Nanobody design against a Chloroflexota Fe-S cluster protector protein

A tyrosine on a helix marked the centre of this site on the Fe-S cluster protector protein from a Chloroflexota bacterium, with valines, leucines and a histidine around it and charged residues at the rim. All structures and binding outcomes described here came from computation, and none was measured.

Target sequence: MGGGVRSEGPAVSVCSPAASDMSSIVCVRCGRIAEPMSEPPTGGPLGRQVQASVCPDCWAEWREVSGRVIAHYGLNMGNPDHRHQLRELMKEFLNLASGHQDQAGQ

Starting nanobody (VHH): QVQLQESGGGLVQAGGSLRLSCAASGSISSYNLVGWYRQAPGKQRELVAAIGGGGVTIYANSVKGRFTISRDNAANTVYLQMNSLKPEDTAVYYCNVFDPFKSSSDNSYWGQGTQVTVSS

In silico complex, binder last:
């Protein structure tokens, strides 16, 4: 149970902090319980959606994956079409399609 | 190891059409990106088109509106429909499977290529 005495008032506490925090999310990509990112990781409504739905580890993996996609195909992030295509790949990778919004068309 | 076999190349007159196929020996999962590159004599290999497992497509500007990439996951095959062909499209066309989940430089696989020749 814990060493030492805890006397922060009545024992209505979150007993063991082990399982989860009240602010936890269930990541839509990996299914694990995690703390959400402290800030939206990208701009706009999509960034808020990612913050609310995707754990930091899956976001970090997307950053790695997206870097490889950009390099492999020579994408130019100043090009709006390339940004759109990468955003759609992001939604597919992070499992943000369908129940949240699906622009891929099929 | 995924092995890729291109087919459908050949000689065609300008304005004509060809359909390229790329059949994979292993499963091309929803995470792999599959595409076509081409290399003309004396030129660098260049992207033509790519398609993700969910259908997101990428096209080079030089082929937009003339070429269409599509993917049949059940047949484990990717197609490139090439319409309104021009002599500038003459090249060896290579199928490429790319796995962006792999961090190593060994994250893509190439076919042997199929020759497309467009005569004027």
């Amino acid at each position: 149970m814990g060493g030492g005495v805890r006397s922060e008032g009545p024992a209505v506490s979150v007993c063991s902090p082990a399982a989860s925090d009240m602010s936890s999310i269930v990541c839509v990509r990996c299914g694990r319980i995690a703390e959400p990112m402290s800030e939206p990781p990208t701009g706009g409504p999509l960034g808020r959606q990612v913050q609310a739905s995707v754990c930091p580890d899956c976001w970090a993996e997307w950053r790695e994956v997206s870097g490889r996609v950009i390099a492999h195909y020579g994408l130019n992030m100043g090009n709006p079409d390339h940004r759109h295509q990468l955003r759609e790949l992001m939604k597919e990778f992070l499992n943000l399609a369908s129940g949240h919004q699906d622009q891929a068309g099929q | 190891q995924v092995q890729l076999q291109e087919s459908g190349g050949g000689l065609v007159q300008a304005g004509g059409s060809l359909r390229l196929s790329c059949a994979a020996s292993g499963s091309i999962s929803s995470y792999n990106l599959v595409g076509w590159y081409r290399q003309a004599p004396g030129k660098q290999r260049e992207l033509v088109a790519a398609i993700g497992g969910g259908g997101v497509t990428i096209y080079a500007n030089s082929v937009k509106g003339r070429f269409t990439i599509s993917r049949d996951n059940a047949a484990n095959t990717v197609y490139l429909q090439m319409n309104s062909l021009k002599p500038e499209d003459t090249a060896v066309y290579y199928c490429n499977v790319f796995d962006p989940f792999k961090s190593s430089s060994d994250n893509s696989y190439w076919g042997q290529g199929t020759q497309v020749t467009v005569s004027s």

Numbering runs sequentially along each chain, without an antibody scheme. The central tyrosine, target Tyr73, met the nanobody's framework and all three CDR loops. Each mutant was built on and compared with the current lead, initially the starting design. Substituted residues are always the binder's, and the partners they touched are the target's.

The first mutant changed Phe98 to His and Phe101 to Glu in CDR3. Phe98 had rested against Arg68, Val69, His72 and Tyr73, and Phe101 against Val65 and Phe93. It ranked far worse, with no reliable binding pose. Polar side chains probably suited this largely hydrophobic surface poorly, though neither substitution was tested alone.

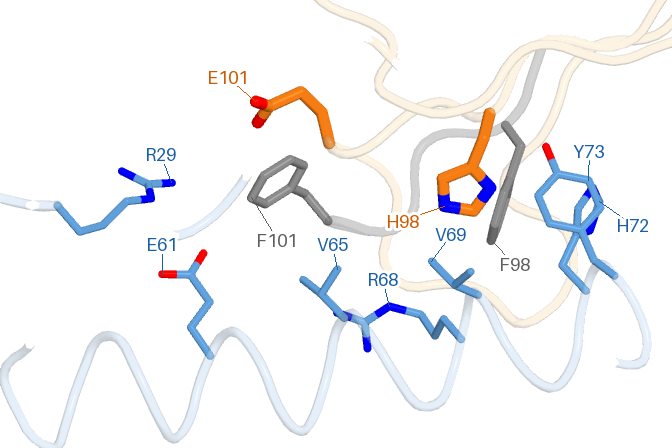
Phe98 to His and Phe101 to Glu overlaid on the earlier pose, with old side chains gray, new ones orange and target residues, including Val65 and Tyr73, blue. Each close-up shows one of several predicted models, with close polar atoms joined by dashes; the text follows the consensus of the predictions, so the two can differ.

Pro100 to Leu altered a CDR3 residue that touched Val65 and Val69 and hydrogen-bonded through its backbone to Arg68. The modelled interaction got much weaker, and the binder could not be placed with confidence. Leucine is also hydrophobic, so side-chain fit or loop shape may have been responsible.

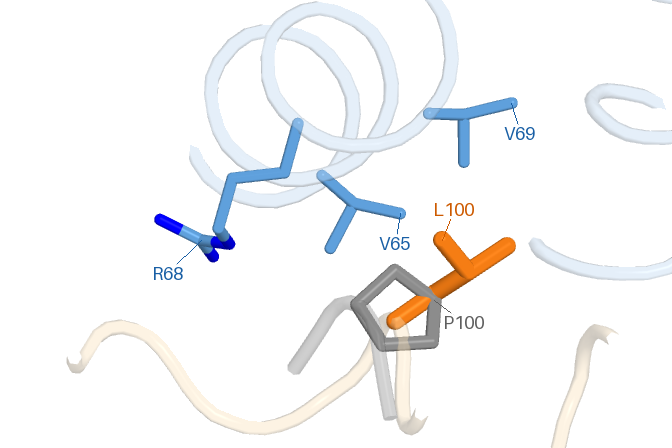
Pro100 to Leu overlaid on the earlier pose, beside target Val65, Arg68 and Val69.

Next, Asn96 to Tyr was paired with Pro100 to Gln. Asn96, also in CDR3, had hydrogen-bonded to His72, while the proline covered the two valines. This pair underperformed badly in silico and gave no dependable complex. Tyrosine may have crowded His72, or glutamine may have been too polar for the valines.

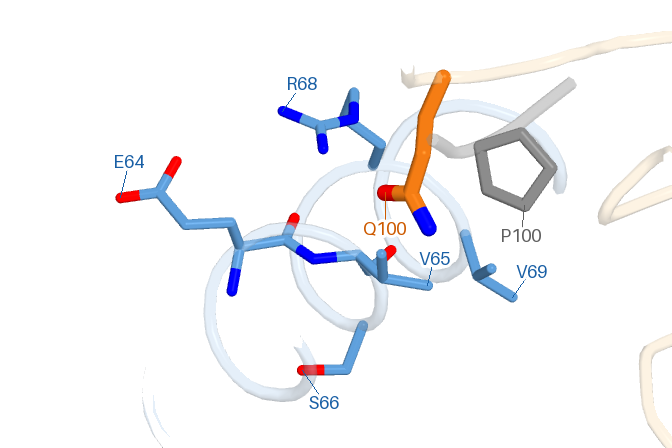
Pro100 to Gln on the earlier pose, near target Val65, Arg68 and Val69.

In CDR2, Gly54 to Arg came with Thr57 to Ser. The old residues had made backbone hydrogen bonds to Glu92 and Gln85, respectively. The mutant ranked better and became the current lead. Arg54 kept the backbone bond, lay against Glu92 and hydrogen-bonded to Asn95, and binder Gly53 gained a backbone bond to Glu92. Ser57 only grazed Gln85, so a long, positive side chain beside the glutamate seemed the likelier contributor.

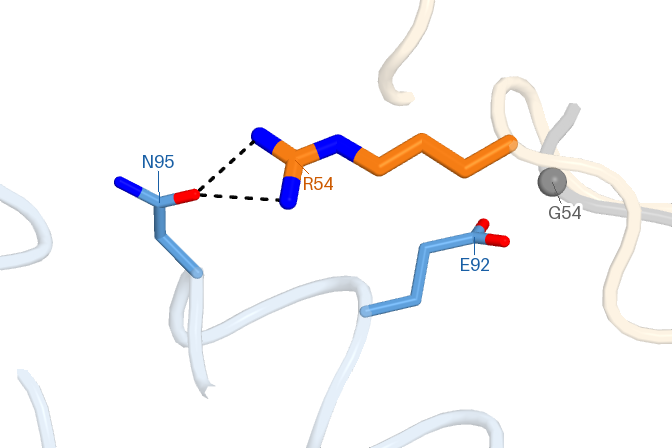
Gly54 to Arg, with target Glu92 and Asn95.

Ile58 to Asp in CDR2 was combined with Ser103 to Gln in CDR3. Ile58 had leaned on Tyr73 and Gln85, whereas Ser103 hardly reached Arg68. The substitutions were expected to reduce affinity sharply. No credible pose emerged, plausibly because a carboxylate was costly to bury against Tyr73.

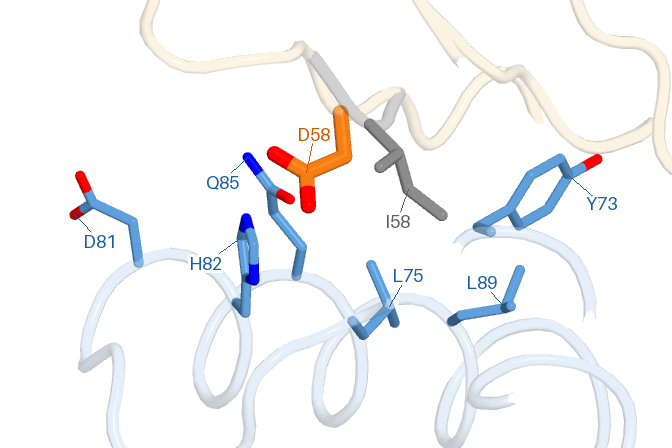
Ile58 to Asp on the earlier pose, near target Tyr73, Leu75 and Gln85.

Leu33 to Ala shortened a CDR1 side chain that contacted Val69, Tyr73 and Leu89. It ranked far worse, leaving the binding geometry uncertain. This single substitution suggested that the hydrophobic centre of the site needed more bulk here than a methyl group supplied.

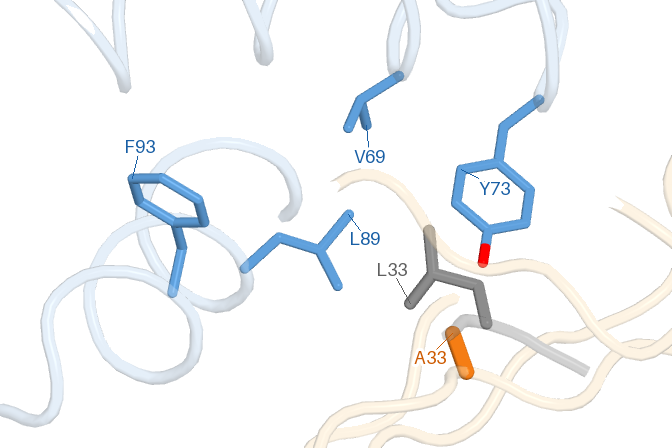
Leu33 to Ala, with target Val69, Tyr73 and Leu89.

Another CDR2 mutant carried Val56 to Ser and Ile58 to Lys. Val56 had touched Glu88, Leu89 and Glu92, and Ile58 had touched Tyr73 and Gln85. The modelled interaction became far weaker, without a trustworthy pose. Lost hydrophobic cover over Leu89 or Tyr73 was a likely cause.

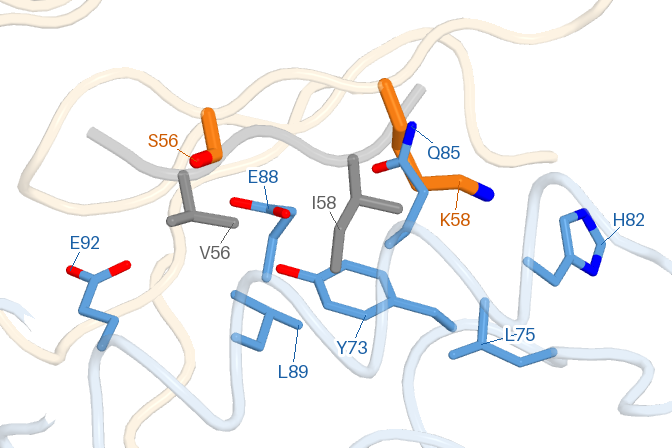
Val56 to Ser and Ile58 to Lys, with target Tyr73, Gln85, Glu88 and Leu89.

Asn96 to Gln and Pro100 to Ile replaced the partner of His72 and the ring over Val65 and Val69. In silico, the mutant greatly underperformed the current lead and had no well-defined placement. Each substitution roughly preserved polarity, which pointed to length or shape at one or both positions.

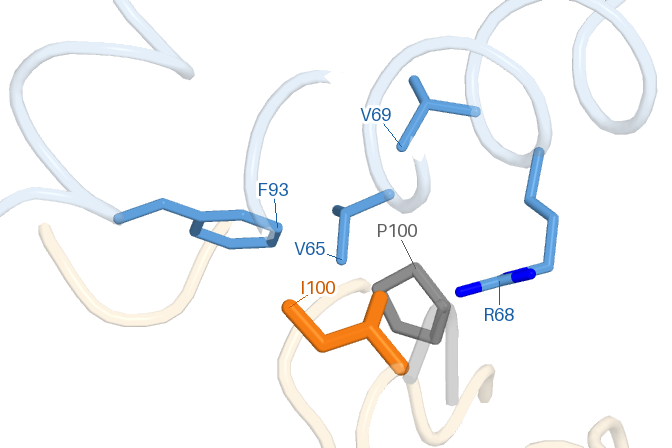
Pro100 to Ile on the earlier pose, beside target Val65, Val69 and Phe93.

A triple mutant combined Leu33 to Ala, Val34 to Ala and Arg54 to Gly. Leu33 had sat in the hydrophobic centre, its CDR1 neighbour Val34 had no steady target contact, and Arg54 had engaged Glu92 and Asn95. It ranked far worse, with no reliable complex. Ala33 alone had already done likewise, so little could be inferred about the other two.

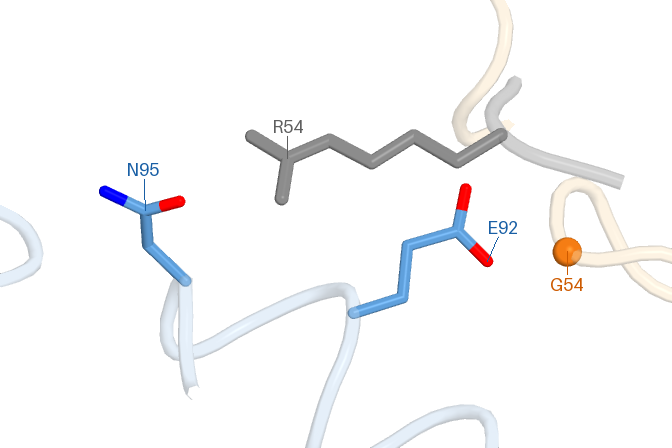
Arg54 to Gly, with target Glu92 and Asn95.

Phe98 to Trp enlarged the ring against Arg68, Val69, His72 and Tyr73, while Ser103 to Thr changed a marginal neighbour of Arg68. The result ranked worse. Both new residues kept the same partners, and binder Asn32 and Tyr59 gained contacts with Phe93 and Gln85, respectively. The contacts did not explain the decline.

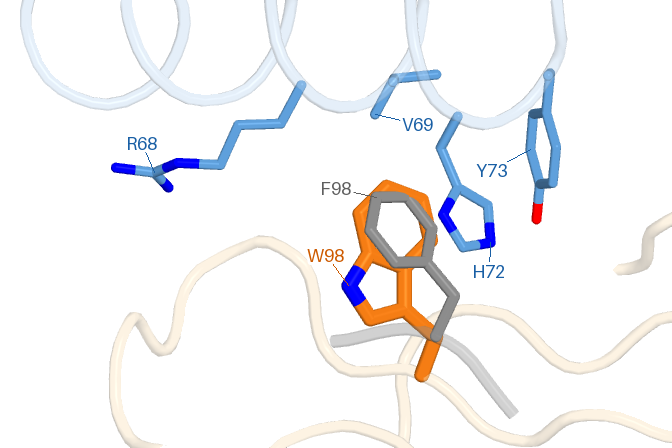
Phe98 to Trp, with target Arg68, Val69, His72 and Tyr73.

Gly52 to Ser added a small side chain where CDR2 had only brushed Glu92. This was expected to enhance affinity, and it was carried forward. Ser52 hydrogen-bonded to Glu92, while binder Gly55 and Val56 lost their backbone bonds to it and Val56 stopped resting against it. A hydroxyl suits a carboxylate, and the new bond apparently outweighed those losses.

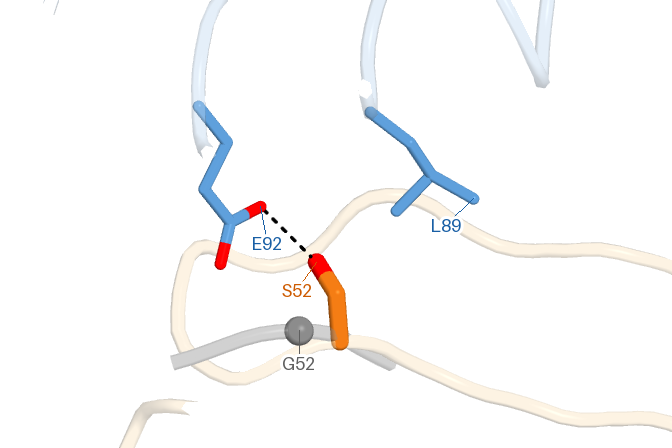
Gly52 to Ser, with target Leu89 and Glu92.

Leu33 to Asn and Arg54 to Asn followed. In the current lead, Leu33 touched Tyr73 and Leu89, and Arg54 lay along Glu92. The modelled interaction weakened greatly, and no convincing pose was found. An amide in the hydrophobic centre was a probable liability, perhaps compounded by the lost positive charge.

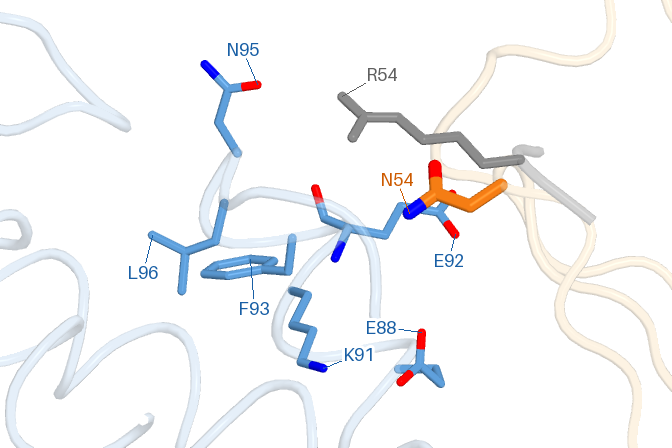
Arg54 to Asn on the earlier pose, near target Lys91, Glu92 and Asn95.

Arg54 to Glu reversed the charge beside Glu92, and Val56 to Ile enlarged the residue on Glu88 and Leu89. The mutant ranked far worse. Ile56 kept the same partners and Glu54 kept the backbone bond, but its carboxylate now sat close to that of Glu92. Repulsion was the simplest reading.

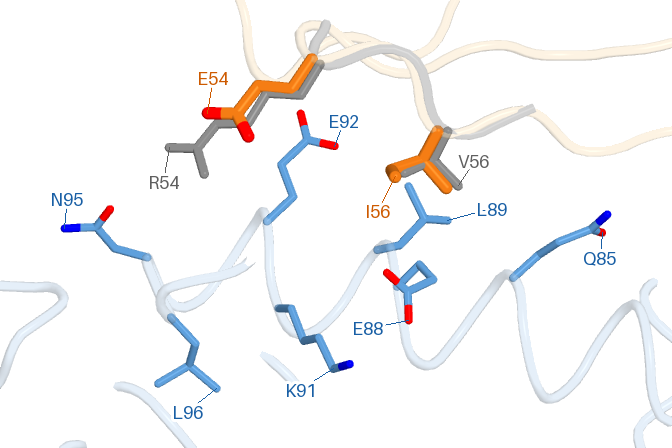
Arg54 to Glu and Val56 to Ile, with target Glu88, Leu89 and Glu92.

Leu33 to Ile was tried with Ser57 to Thr, a return to the starting residue. Leu33 had contacted Tyr73 and Leu89, and Ser57 had scarcely met Gln85. The pair outperformed the current lead in silico, and both were kept. The partners were unchanged and offered no explanation, though beta-branching might have steadied either loop.

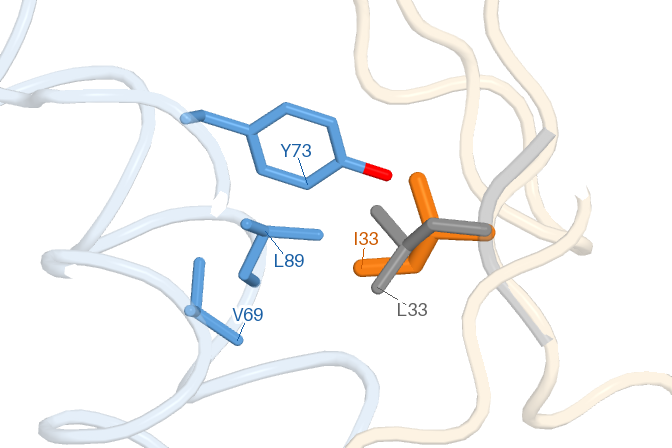
Leu33 to Ile, with target Val69, Tyr73 and Leu89.

In CDR3, Phe98 to Met accompanied Lys102 to Ala. Phe98 had spanned the helix from Arg68 to Tyr73, while Lys102 made only glancing contact with Arg68. The pair was expected to reduce affinity greatly, and its pose was unresolved. Losing the flat ring against His72 and Tyr73 seemed the likelier cause.

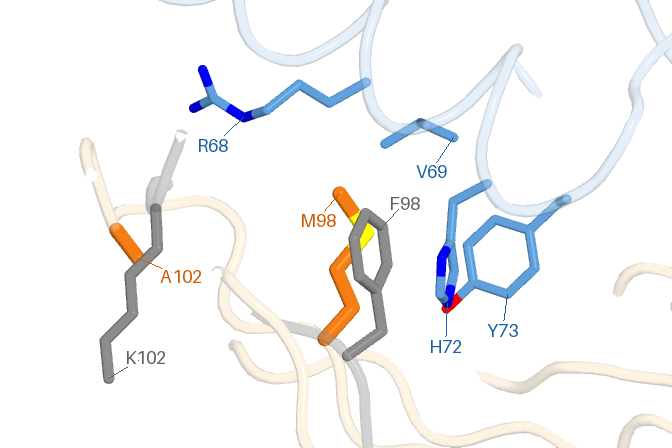
Phe98 to Met and Lys102 to Ala, with target Arg68, His72 and Tyr73.

Ile33 to Leu, Ile58 to Gln and Asn96 to Phe came together. Ile33 had touched Tyr73 and Leu89, Ile58 had covered Tyr73, Leu75 and Gln85, and Asn96 had bonded to His72. The mutant ranked far worse and lacked a dependable pose. Earlier leads had accommodated Leu33, so suspicion fell on the polar Gln58 and on Phe96, whose side chain could not replace the hydrogen bond.

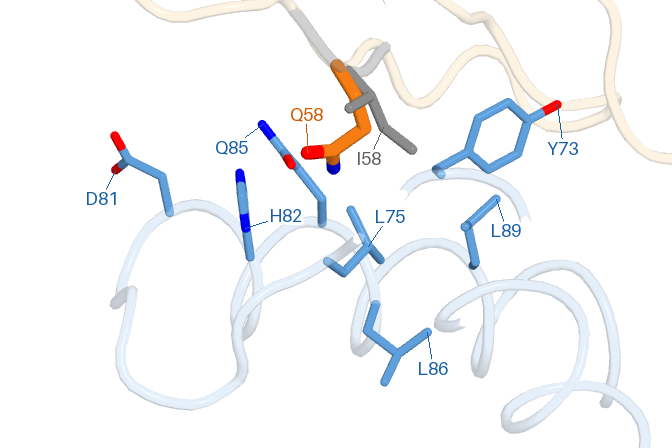
Ile58 to Gln on the earlier pose, near target Tyr73, Leu75 and Gln85.

Pro100 to Trp, Phe101 to Thr and Ser103 to Lys altered CDR3. Pro100 had lain on Val65 and Val69, Phe101 on Glu61, Val65 and Phe93, and Ser103 just within reach of Arg68. The modelled interaction got stronger, making this the current lead. Trp100 kept the proline's contacts and also reached Leu89, Glu92 and Phe93, while Thr101 only skimmed Arg68. Lys103 formed a salt bridge with Glu64 and rested on Arg68. Binder Arg54 traded its bond to Asn95 for bonds to target Ser98 and the Leu96 backbone. The indole may have taken over the hydrophobic role of Phe101, but no substitution was isolated.

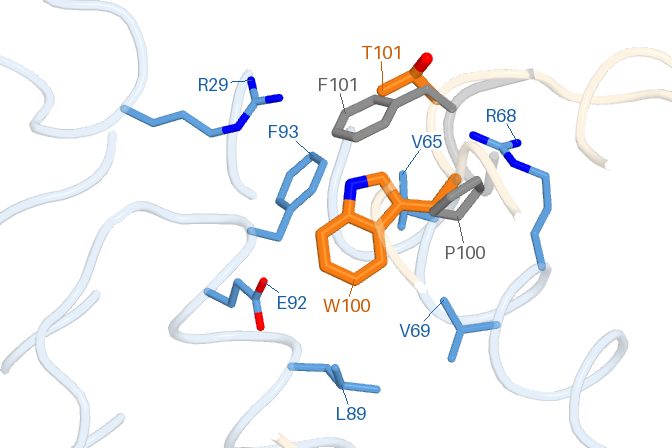
Pro100 to Trp and Phe101 to Thr, with target Val65, Val69, Leu89 and Phe93.

Ile33 to Leu was then paired with Arg54 to Asn. Ile33 had contacted Val69, Tyr73 and Leu89, and Arg54 had engaged Glu92, Ser98 and the backbones of Lys91 and Leu96. This mutant underperformed in silico. Leu33 lost Val69, Asn54 retained only Glu92, and other CDR2 contacts with Gln85 and Leu75 disappeared. Asparagine was probably too short to reach the target loop, although either substitution could have contributed.

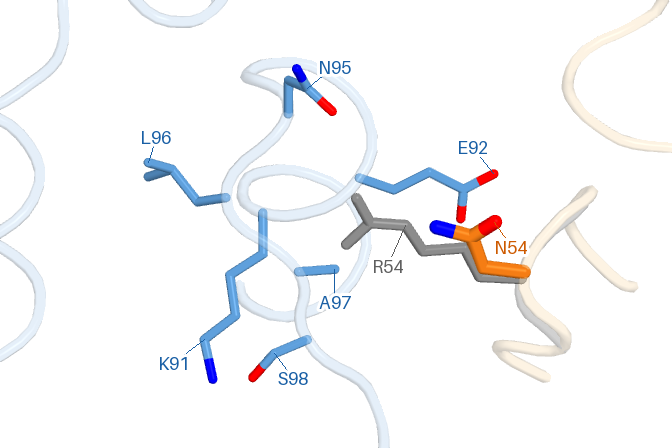
Arg54 to Asn, with target Lys91, Glu92, Leu96 and Ser98.

The best design overall carried Leu33 to Ile, Gly52 to Ser, Gly54 to Arg, Pro100 to Trp, Phe101 to Thr and Ser103 to Lys. It ranked far better than the start, with a confidently predicted interface.

Final sequence: QVQLQESGGGLVQAGGSLRLSCAASGSISSYNIVGWYRQAPGKQRELVAAISGRGVTIYANSVKGRFTISRDNAANTVYLQMNSLKPEDTAVYYCNVFDWTKKSSDNSYWGQGTQVTVSS

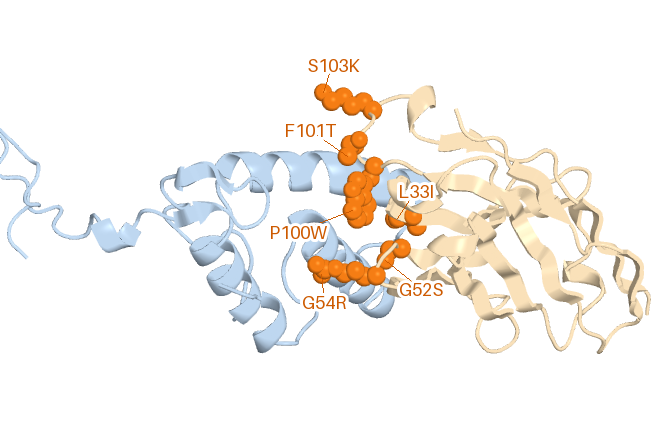
The final complex, with the target pale blue, the binder pale orange and side chains that differ from the start as orange spheres.

The predictions favored hydrophobic cover over target Val69, Tyr73 and Leu89. On the binder, that meant branched aliphatic residues at 33, 56 and 58, phenylalanine at 98, and tryptophan at 100 in company with Thr101 and Lys103. Binder Asn96 and Tyr37 supplied hydrogen bonds to target His72. Framework Tyr37, Leu47 and Ala50 bordered Tyr73, and binder Lys64 paired with Asp81, but these framework positions were never varied.

At the rim, the predictions favored hydrogen-bond donors and positive charge, with binder Ser52 and Arg54 at target Glu92 and Lys103 at target Glu64. They disfavored alanine at 33 and leucine at 100, each tested alone. On evidence from combined substitutions, they also argued against an acid at 54, polar residues at 33, 56 or 58, larger residues at 96, and replacing Phe98.